Scientist: How does a binder cover exposed aromatic rings while also satisfying the asparagines and acidic side chains around them? That is the problem at this site on a MafI family immunity protein.

The target sequence is: MDPSHDADIHRIVDSLTRRAAARGLPHLNFLGSVRELVGTGEPDTAIDWLINGVNAFRLPMRHAEYARLLAIAELLDGPDSVTDIDPDLLIEDTDDA

The starting design, an 80-residue minibinder, is: SEEEEESLEKLIALFKKSFSRLKEKIQILIKKAEEAGDNEEAEKLEKILDDMEETEHEFLEALKELLPEKIKERKEEANQ

A model of the two together, with the target as the first chain:
């Protein structure tokens, strides 16, 4: 488990948390669970749970965030779940990023 | 519409399947922590599992409450 992957996941979760707040979306205890799973040394499970929550609660993800998660998942030799994201949730990178 | 209802039911089924697989992964990790004598880790993982179950419950309840209203609204719009 590489700490730099942990940091990348934390940065993505932080971005998603800010996006949810900025858009007035329902909150999102699952993001806390993602952080905890990373903290326990389970980043592959954390990514699986993140994707499940994103799909379930319709939380938009930027293409750059998706690409980074996909790269991390490939390096972890692990979760196929990143490709399970609903493509309708992928949004353009905007100037408010 | 029947097509919208079917799509929502498929989404619910896919979420439940994915959620069930994730709960199984966490339960395996809990068992490993207990076998290693790491009760503090096991307790942290049990709390995460509880949060995941609460999340699933809230999501499914919200969807079930919205389903009849969504169909009703579509029917009224079509009637105009």
């Amino acid at each position: 488990m590489d700490p730099s992957h942990d940091a990348d996941i934390h940065r993505i979760v932080d971005s998603l948390t800010r996006r949810a707040a900025a858009r007035g979306l329902p909150h999102l205890n699952f993001l806390g669970s993602v952080r905890e799973l990373v903290g326990t040394g389970e980043p592959d499970t954390a990514i699986d749970w993140l994707i499940n929550g994103v799909n379930a609660f319709r939380l938009p993800m930027r293409h750059a965030e998706y690409a980074r998660l996909l790269a991390i998942a490939e390096l972890l030799d692990g979760p196929d779940s990143v490709t399970d994201i609903d493509p309708d949730l992928l949004i353009e990178d905007t100037d408010d990023a | 519409s029947e097509e919208e209802e079917e799509s929502l039911e498929k989404l619910i089924a896919l979420f439940k399947k994915s959620f069930s697989r994730l709960k199984e992964k966490i339960q395996i990790l809990i068992k490993k922590a207990e076998e290693a004598g790491d009760n503090e880790e096991a307790e942290k993982l049990e709390k995460i599992l509880d949060d995941m179950e609460e999340t699933e419950h809230e999501f499914l309840e919200a969807l079930k409450e919205l389903l009849p209203e969504k169909i009703k609204e579509r029917k009224e719009e079509a009637n105009q």

Colleague: All the structures and binding effects here are computed predictions, not measurements. Two binder helices meet the site. F19 and L22 on the first, with M52 and T55 on the second, gather around target W49. Each round mutates the baseline, meaning the best binder design so far.

Scientist: Take K to Y at position 25, on the first helix, where the lysine forms a salt bridge with target D48. What happens?

Colleague: The design ranks worse, so lysine stays. Losing the charge pair may be the cause, but the predicted pose is too uncertain to say what tyrosine touches.

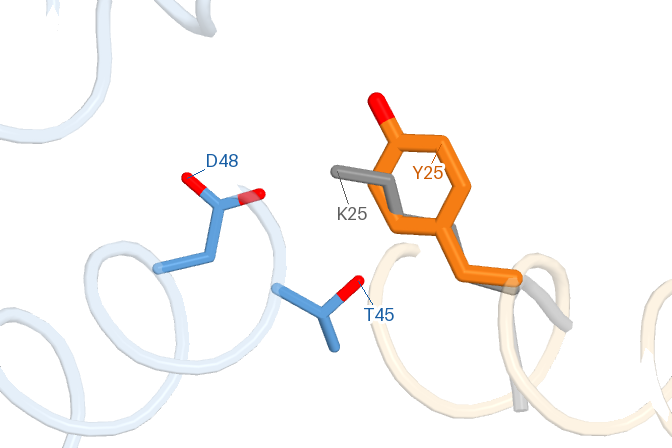
K to Y at position 25 near target T45 and D48, with the old side chain gray, the new one orange and target residues blue. Only one of the repeated predictions is pictured each time, with dashes for its possible hydrogen bonds; only those that persist from model to model count as bonds in the text.

Scientist: What about L to H at position 29 with K to Q at position 44? The leucine rests against target E42, and the lysine just brushes target T40.

Colleague: The ranking hardly moves, and the baseline stands. Histidine adds a hydrogen bond to target E42, and glutamine settles against target T40. Such polar contacts may only replace what water already offers.

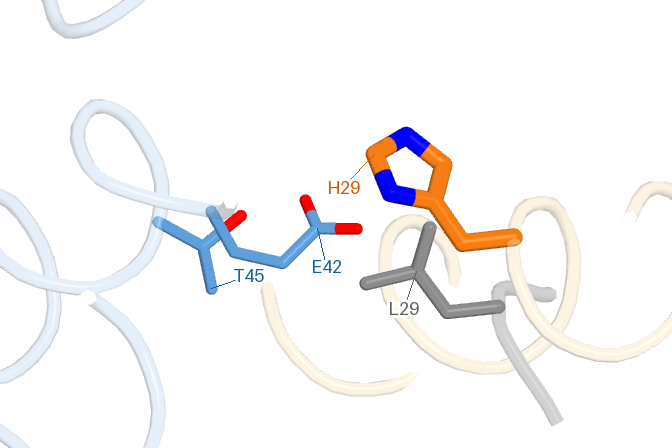
L to H at position 29, beside target E42 and T45.

Scientist: On the second helix come E to Q at position 58 and A to Y at position 62. Neither old residue has a steady partner.

Colleague: This pair ranks better and becomes the baseline. Q58 hydrogen-bonds to the backbone of target H27 and N29, and to the N29 side chain, while Y62 lies against target L25 and F57. An amide can donate hydrogen bonds where glutamate cannot, and a ring covers more nonpolar surface than alanine, so either mutation could be helping.

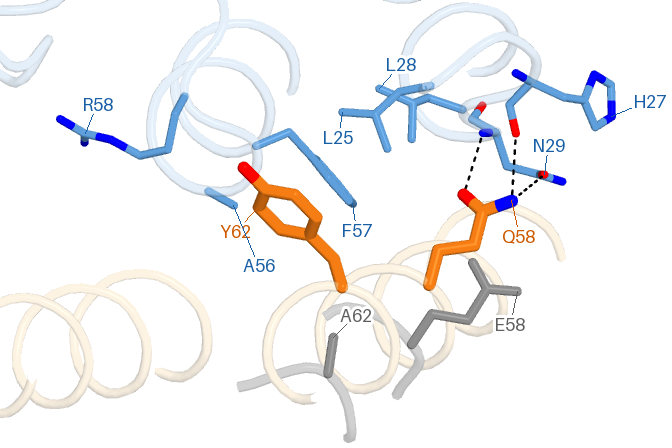
E to Q at position 58 and A to Y at position 62, with target residues including L25, H27, N29 and F57.

Scientist: Then there are E to K at position 6, S to A at position 7 and I to V at position 26. Only the isoleucine reaches the target, grazing L37 and T45.

Colleague: Predicted binding is about the same, and none is kept. Valine grazes the same residues, and the other two still lack steady contacts, so the target probably sees little difference.

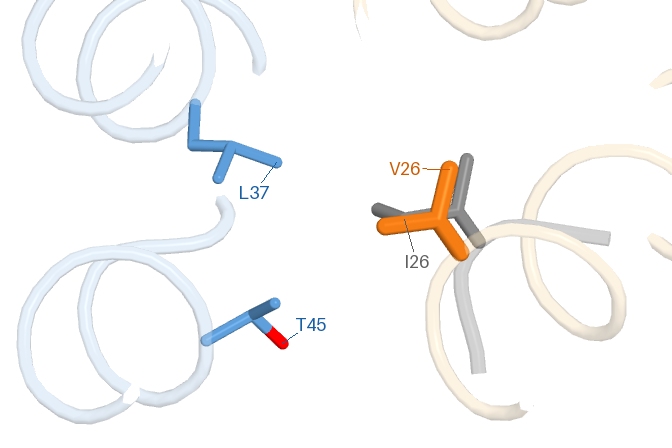
I to V at position 26, near target L37 and T45.

Scientist: How about D to R at position 51 with Q to A at position 58? Both old residues hydrogen-bond to target N29, and the glutamine also holds the backbone of target H27.

Colleague: That design is expected to be a weaker binder and is dropped. Arginine gains a salt bridge with target E36, but alanine makes no lasting contact. The new charge pair apparently cannot repay the lost hydrogen bonds.

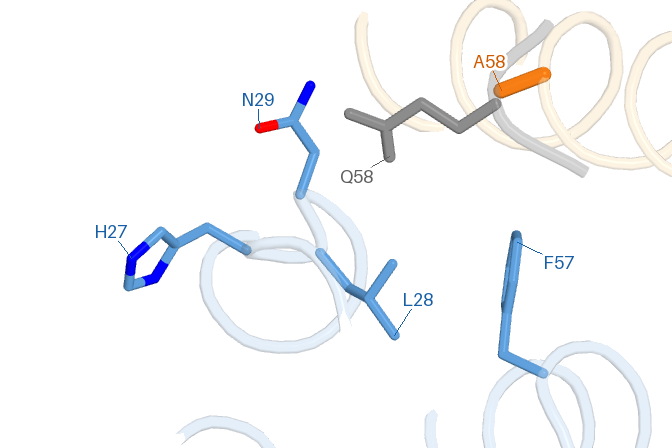
Q to A at position 58, with target H27, L28, N29 and F57.

Scientist: And Q to L at position 58 alone? Besides making hydrogen bonds, the glutamine leans on target L28 and F57.

Colleague: It ranks far worse, so Q58 remains. Leucine finds no steady contact despite those nonpolar neighbours. Since it is similar in size to glutamine, the amide seems to be what matters.

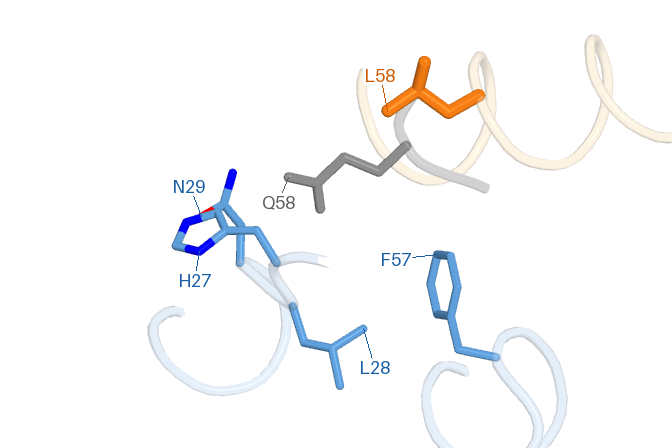
Q to L at position 58, with target H27, L28, N29 and F57.

Scientist: This round combines L to N at position 11, F to S at position 15 and D to S at position 51. On the target, the leucine touches R58, the phenylalanine covers N52 and A56, and the aspartate hydrogen-bonds to N29.

Colleague: By the model, this design is more likely to bind, and all three carry forward. N11 and S15 only skim the target, but S51 hydrogen-bonds to target N29 and S33, and binder T55 gains a bond to that same N29. Serine may let this polar network form, although its share is not isolated.

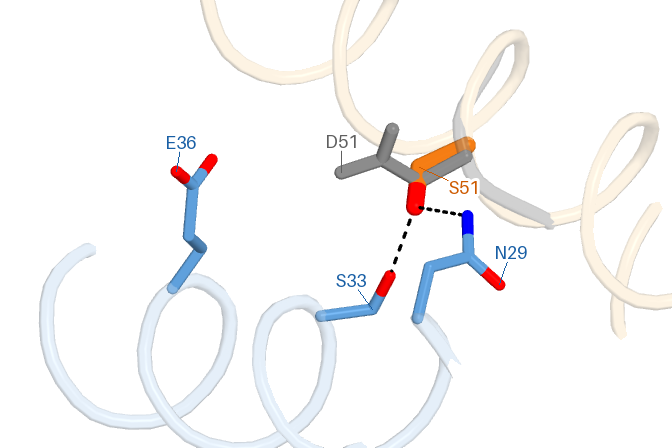
D to S at position 51, near target N29, S33 and E36.

Scientist: What follows from S to R at position 51 and M to A at position 52? The serine makes those bonds to target N29 and S33, and the methionine lies on target W49.

Colleague: A much weaker binder is predicted, and neither is kept. Arginine pairs with target E36, while the bonds from binder positions 51 and 55 to target N29 disappear. Alanine still meets the tryptophan but offers less surface. Either loss could contribute.

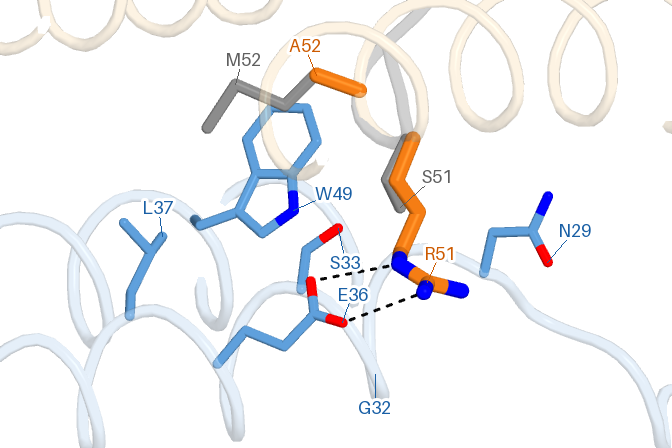
S to R at position 51 and M to A at position 52, with target residues including N29, S33, E36 and W49.

Scientist: Back on the first helix, consider S to Q at position 18 and F to H at position 19. The serine hydrogen-bonds to target N52, and the phenylalanine contacts target W49 and A56.

Colleague: Together they rank worse, leaving the baseline in place. Glutamine touches target N52 without the bond, and histidine retains only target W49. A more polar ring may suit this patch less well, though the pair leaves the cause open.

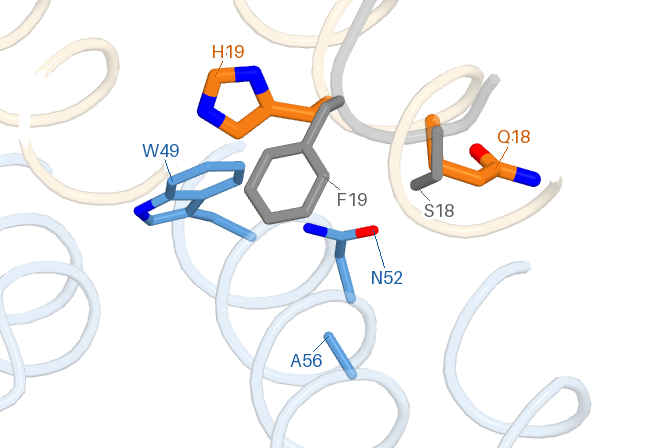
S to Q at position 18 and F to H at position 19, with target W49, N52 and A56.

Scientist: Next are N to T at position 11, E to Q at position 54 and T to N at position 55. The first two old residues make only glancing contacts. T55 bonds to target N29 and nestles among target F30, W49 and F57.

Colleague: The model finds this far less likely to bind, so it is set aside. T11 meets target R58, Q54 has no steady partner, and binder N55 bonds to the backbone of target H27 and N29. The pose shifts, and binder F19 leaves target W49. Asparagine lacks threonine's methyl group and may fit the aromatic cluster poorly, but it is only one of three changes.

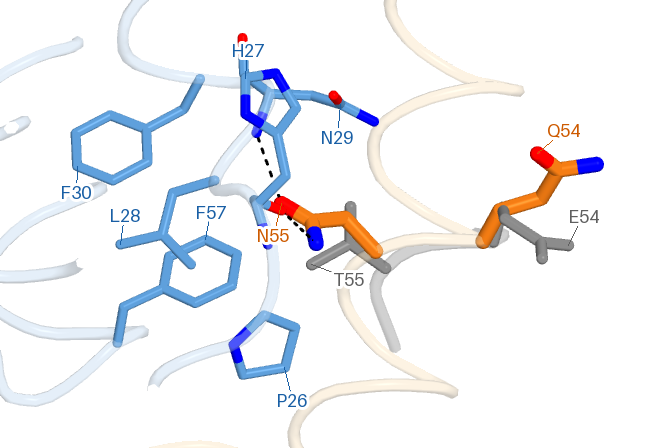
T to N at position 55 and E to Q at position 54, with the old binder overlaid on the new pose near target H27, N29, F30 and F57.

Scientist: What does S to H at position 18 do, given the serine's hydrogen bond to target N52?

Colleague: It ranks level with the baseline and is not adopted. Histidine rests against the asparagine without bonding to it, which suggests the bond is replaceable.

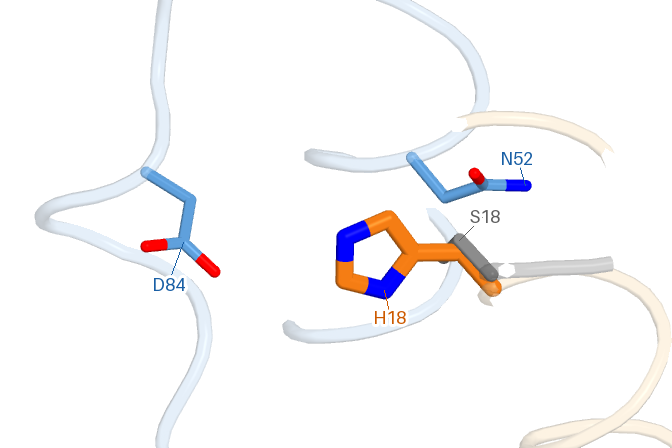
S to H at position 18, near target N52 and D84.

Scientist: And S to G at position 18, which removes that same hydrogen-bonding side chain?

Colleague: Glycine is expected to give a stronger binder and joins the baseline. It makes only faint contact with target N52, so the contacts do not explain the gain. Simple crowding is doubtful too, since histidine is tolerated.

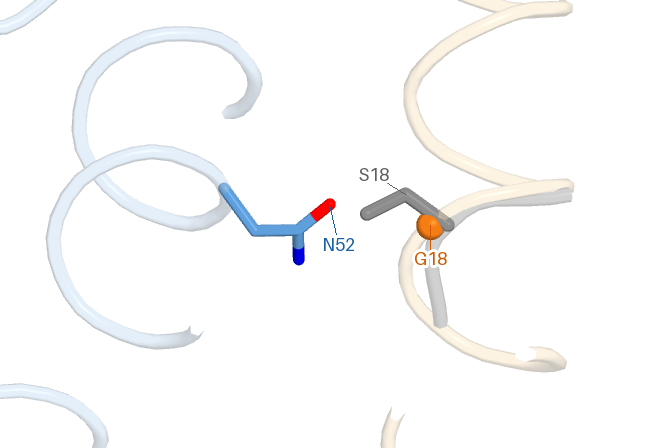
S to G at position 18, beside target N52.

Scientist: Now take T to F at position 55. The threonine hydrogen-bonds to target N29 amid the rings of target F30, W49 and F57.

Colleague: The result ranks far worse, and threonine stays. Phenylalanine touches the same rings, but both it and binder S51 are left without bonds to target N29. The position probably needs a compact side chain that combines a hydroxyl with some nonpolar surface.

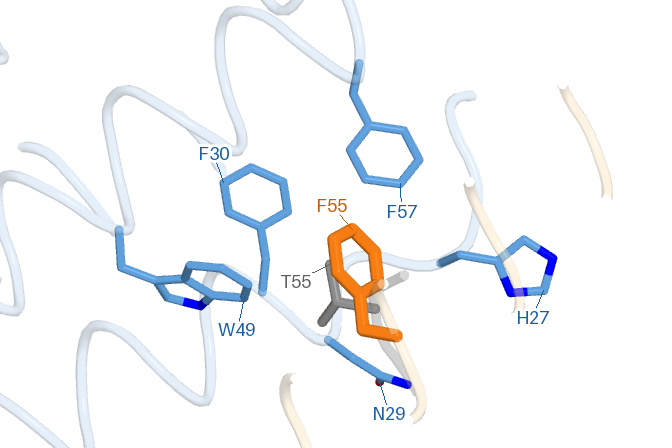
T to F at position 55, with target H27, N29, F30, W49 and F57.

Scientist: How does L to V at position 22 fare? The leucine sits against target D48, W49 and N52.

Colleague: It ranks better and is carried forward. Valine keeps target D48 and W49, binder F19 picks up target N52, and binder R21 and K25 gain salt bridges with target D80. The shorter side chain may let the first helix settle where its neighbours reach more partners.

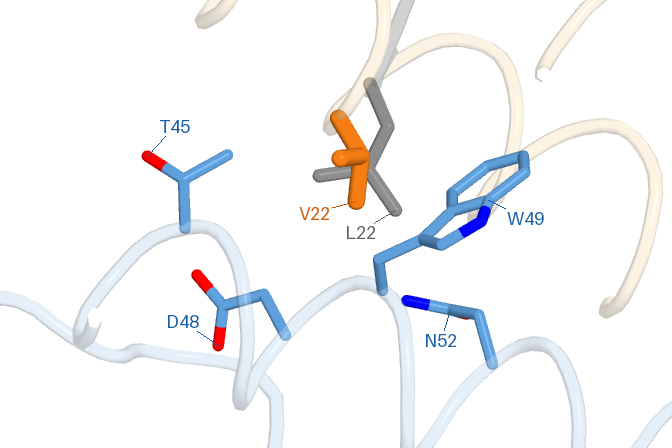
L to V at position 22, with target T45, D48, W49 and N52.

Scientist: Consider N to L at position 11, Q to A at position 58 and F to L at position 59. On the target, the asparagine brushes N55, A56 and R58, the glutamine bonds to the H27 and N29 backbone, and the phenylalanine covers A56 and F57.

Colleague: Binding becomes less likely in the model, so the baseline holds. L11 meets target R58 and L59 keeps the phenylalanine's partners, but A58 loses its hold. The missing amide is a plausible cause, consistent with the earlier rounds.

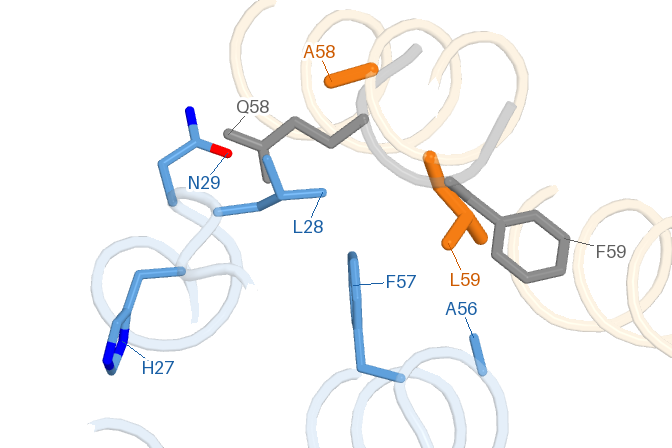
Q to A at position 58 and F to L at position 59, with target H27, L28, N29, A56 and F57.

Scientist: What of F to E at position 19, whose ring now spans target W49, N52 and A56?

Colleague: That is predicted to be a weaker binder, and F19 is retained. Glutamate keeps only the tryptophan contact. It likely covers the patch poorly and puts negative charge near an already acidic surface.

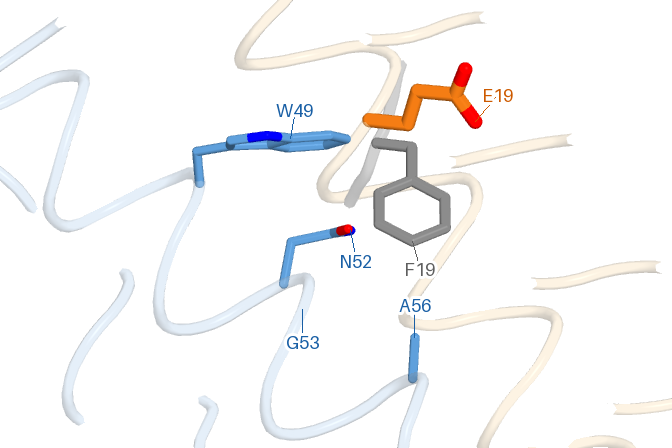
F to E at position 19, near target W49, N52, G53 and A56.

Scientist: Here are E to K at position 41 and M to K at position 52. The glutamate sits close to the like charge of target E42, and the methionine contacts target W49.

Colleague: The pair ranks far worse and is discarded. K41 forms a salt bridge with target E42 and bonds to the backbone of target T40, but K52 has no stable contact. Losing nonpolar cover on the tryptophan probably outweighs any benefit from the charge reversal.

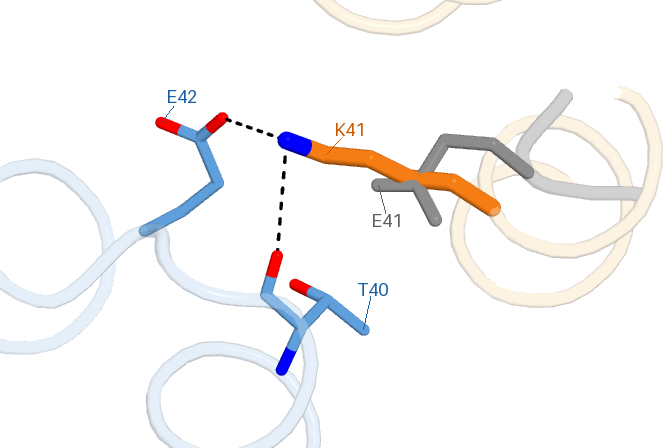
E to K at position 41, beside target T40 and E42.

Scientist: And M to W at position 52 alone, at that same contact with target W49?

Colleague: By the model it is much less likely to bind, so methionine stays. The new ring still touches target W49, but binder I26 loses target T45 and binder T55 loses target F57. Rigid bulk may disturb a fit that flexible methionine allows.

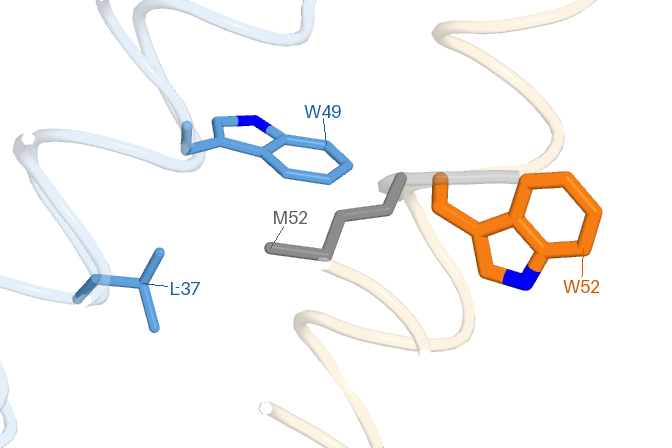
M to W at position 52, near target L37 and W49.

Scientist: Which design is best overall?

Colleague: It is the baseline carrying N11, S15, G18, V22, S51, Q58 and Y62. It ranks far better than the start, and its interface is predicted with confidence.

Its sequence is: SEEEEESLEKNIALSKKGFSRVKEKIQILIKKAEEAGDNEEAEKLEKILDSMEETEHQFLEYLKELLPEKIKERKEEANQ

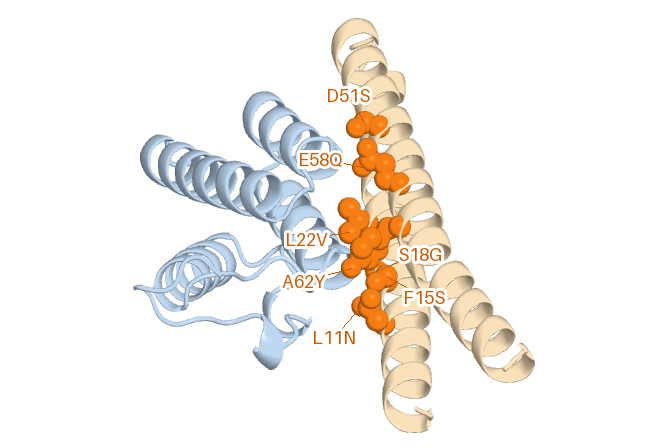
The whole final complex, with the target pale blue, the binder pale orange and side chains that differ from the start as orange spheres.

Scientist: So what does this target want from a binder?

Colleague: The predictions favor nonpolar side chains of well-matched size around target W49: a phenyl ring at binder position 19, compact valine at 22 and flexible methionine at 52. Beside them, they favor small hydroxyl residues at 51 and 55 to engage target N29, and an amide at 58 for the backbone of target H27 and N29. Binder F59 and Y62 cover target F57, while positive charges at 21 and 25 pair with target D80, the latter also with target D48. Glycine is preferred at 18, for unclear reasons.

The same predictions argue against polar replacements at 19, tyrosine at 25, large rings at 52 or 55, and losing the amide at 58. Arginine at 51 and alanine or lysine at 52 also look unfavorable, though they appear only alongside other mutations. A new salt bridge at the edge does not seem to make up for disrupting these central contacts.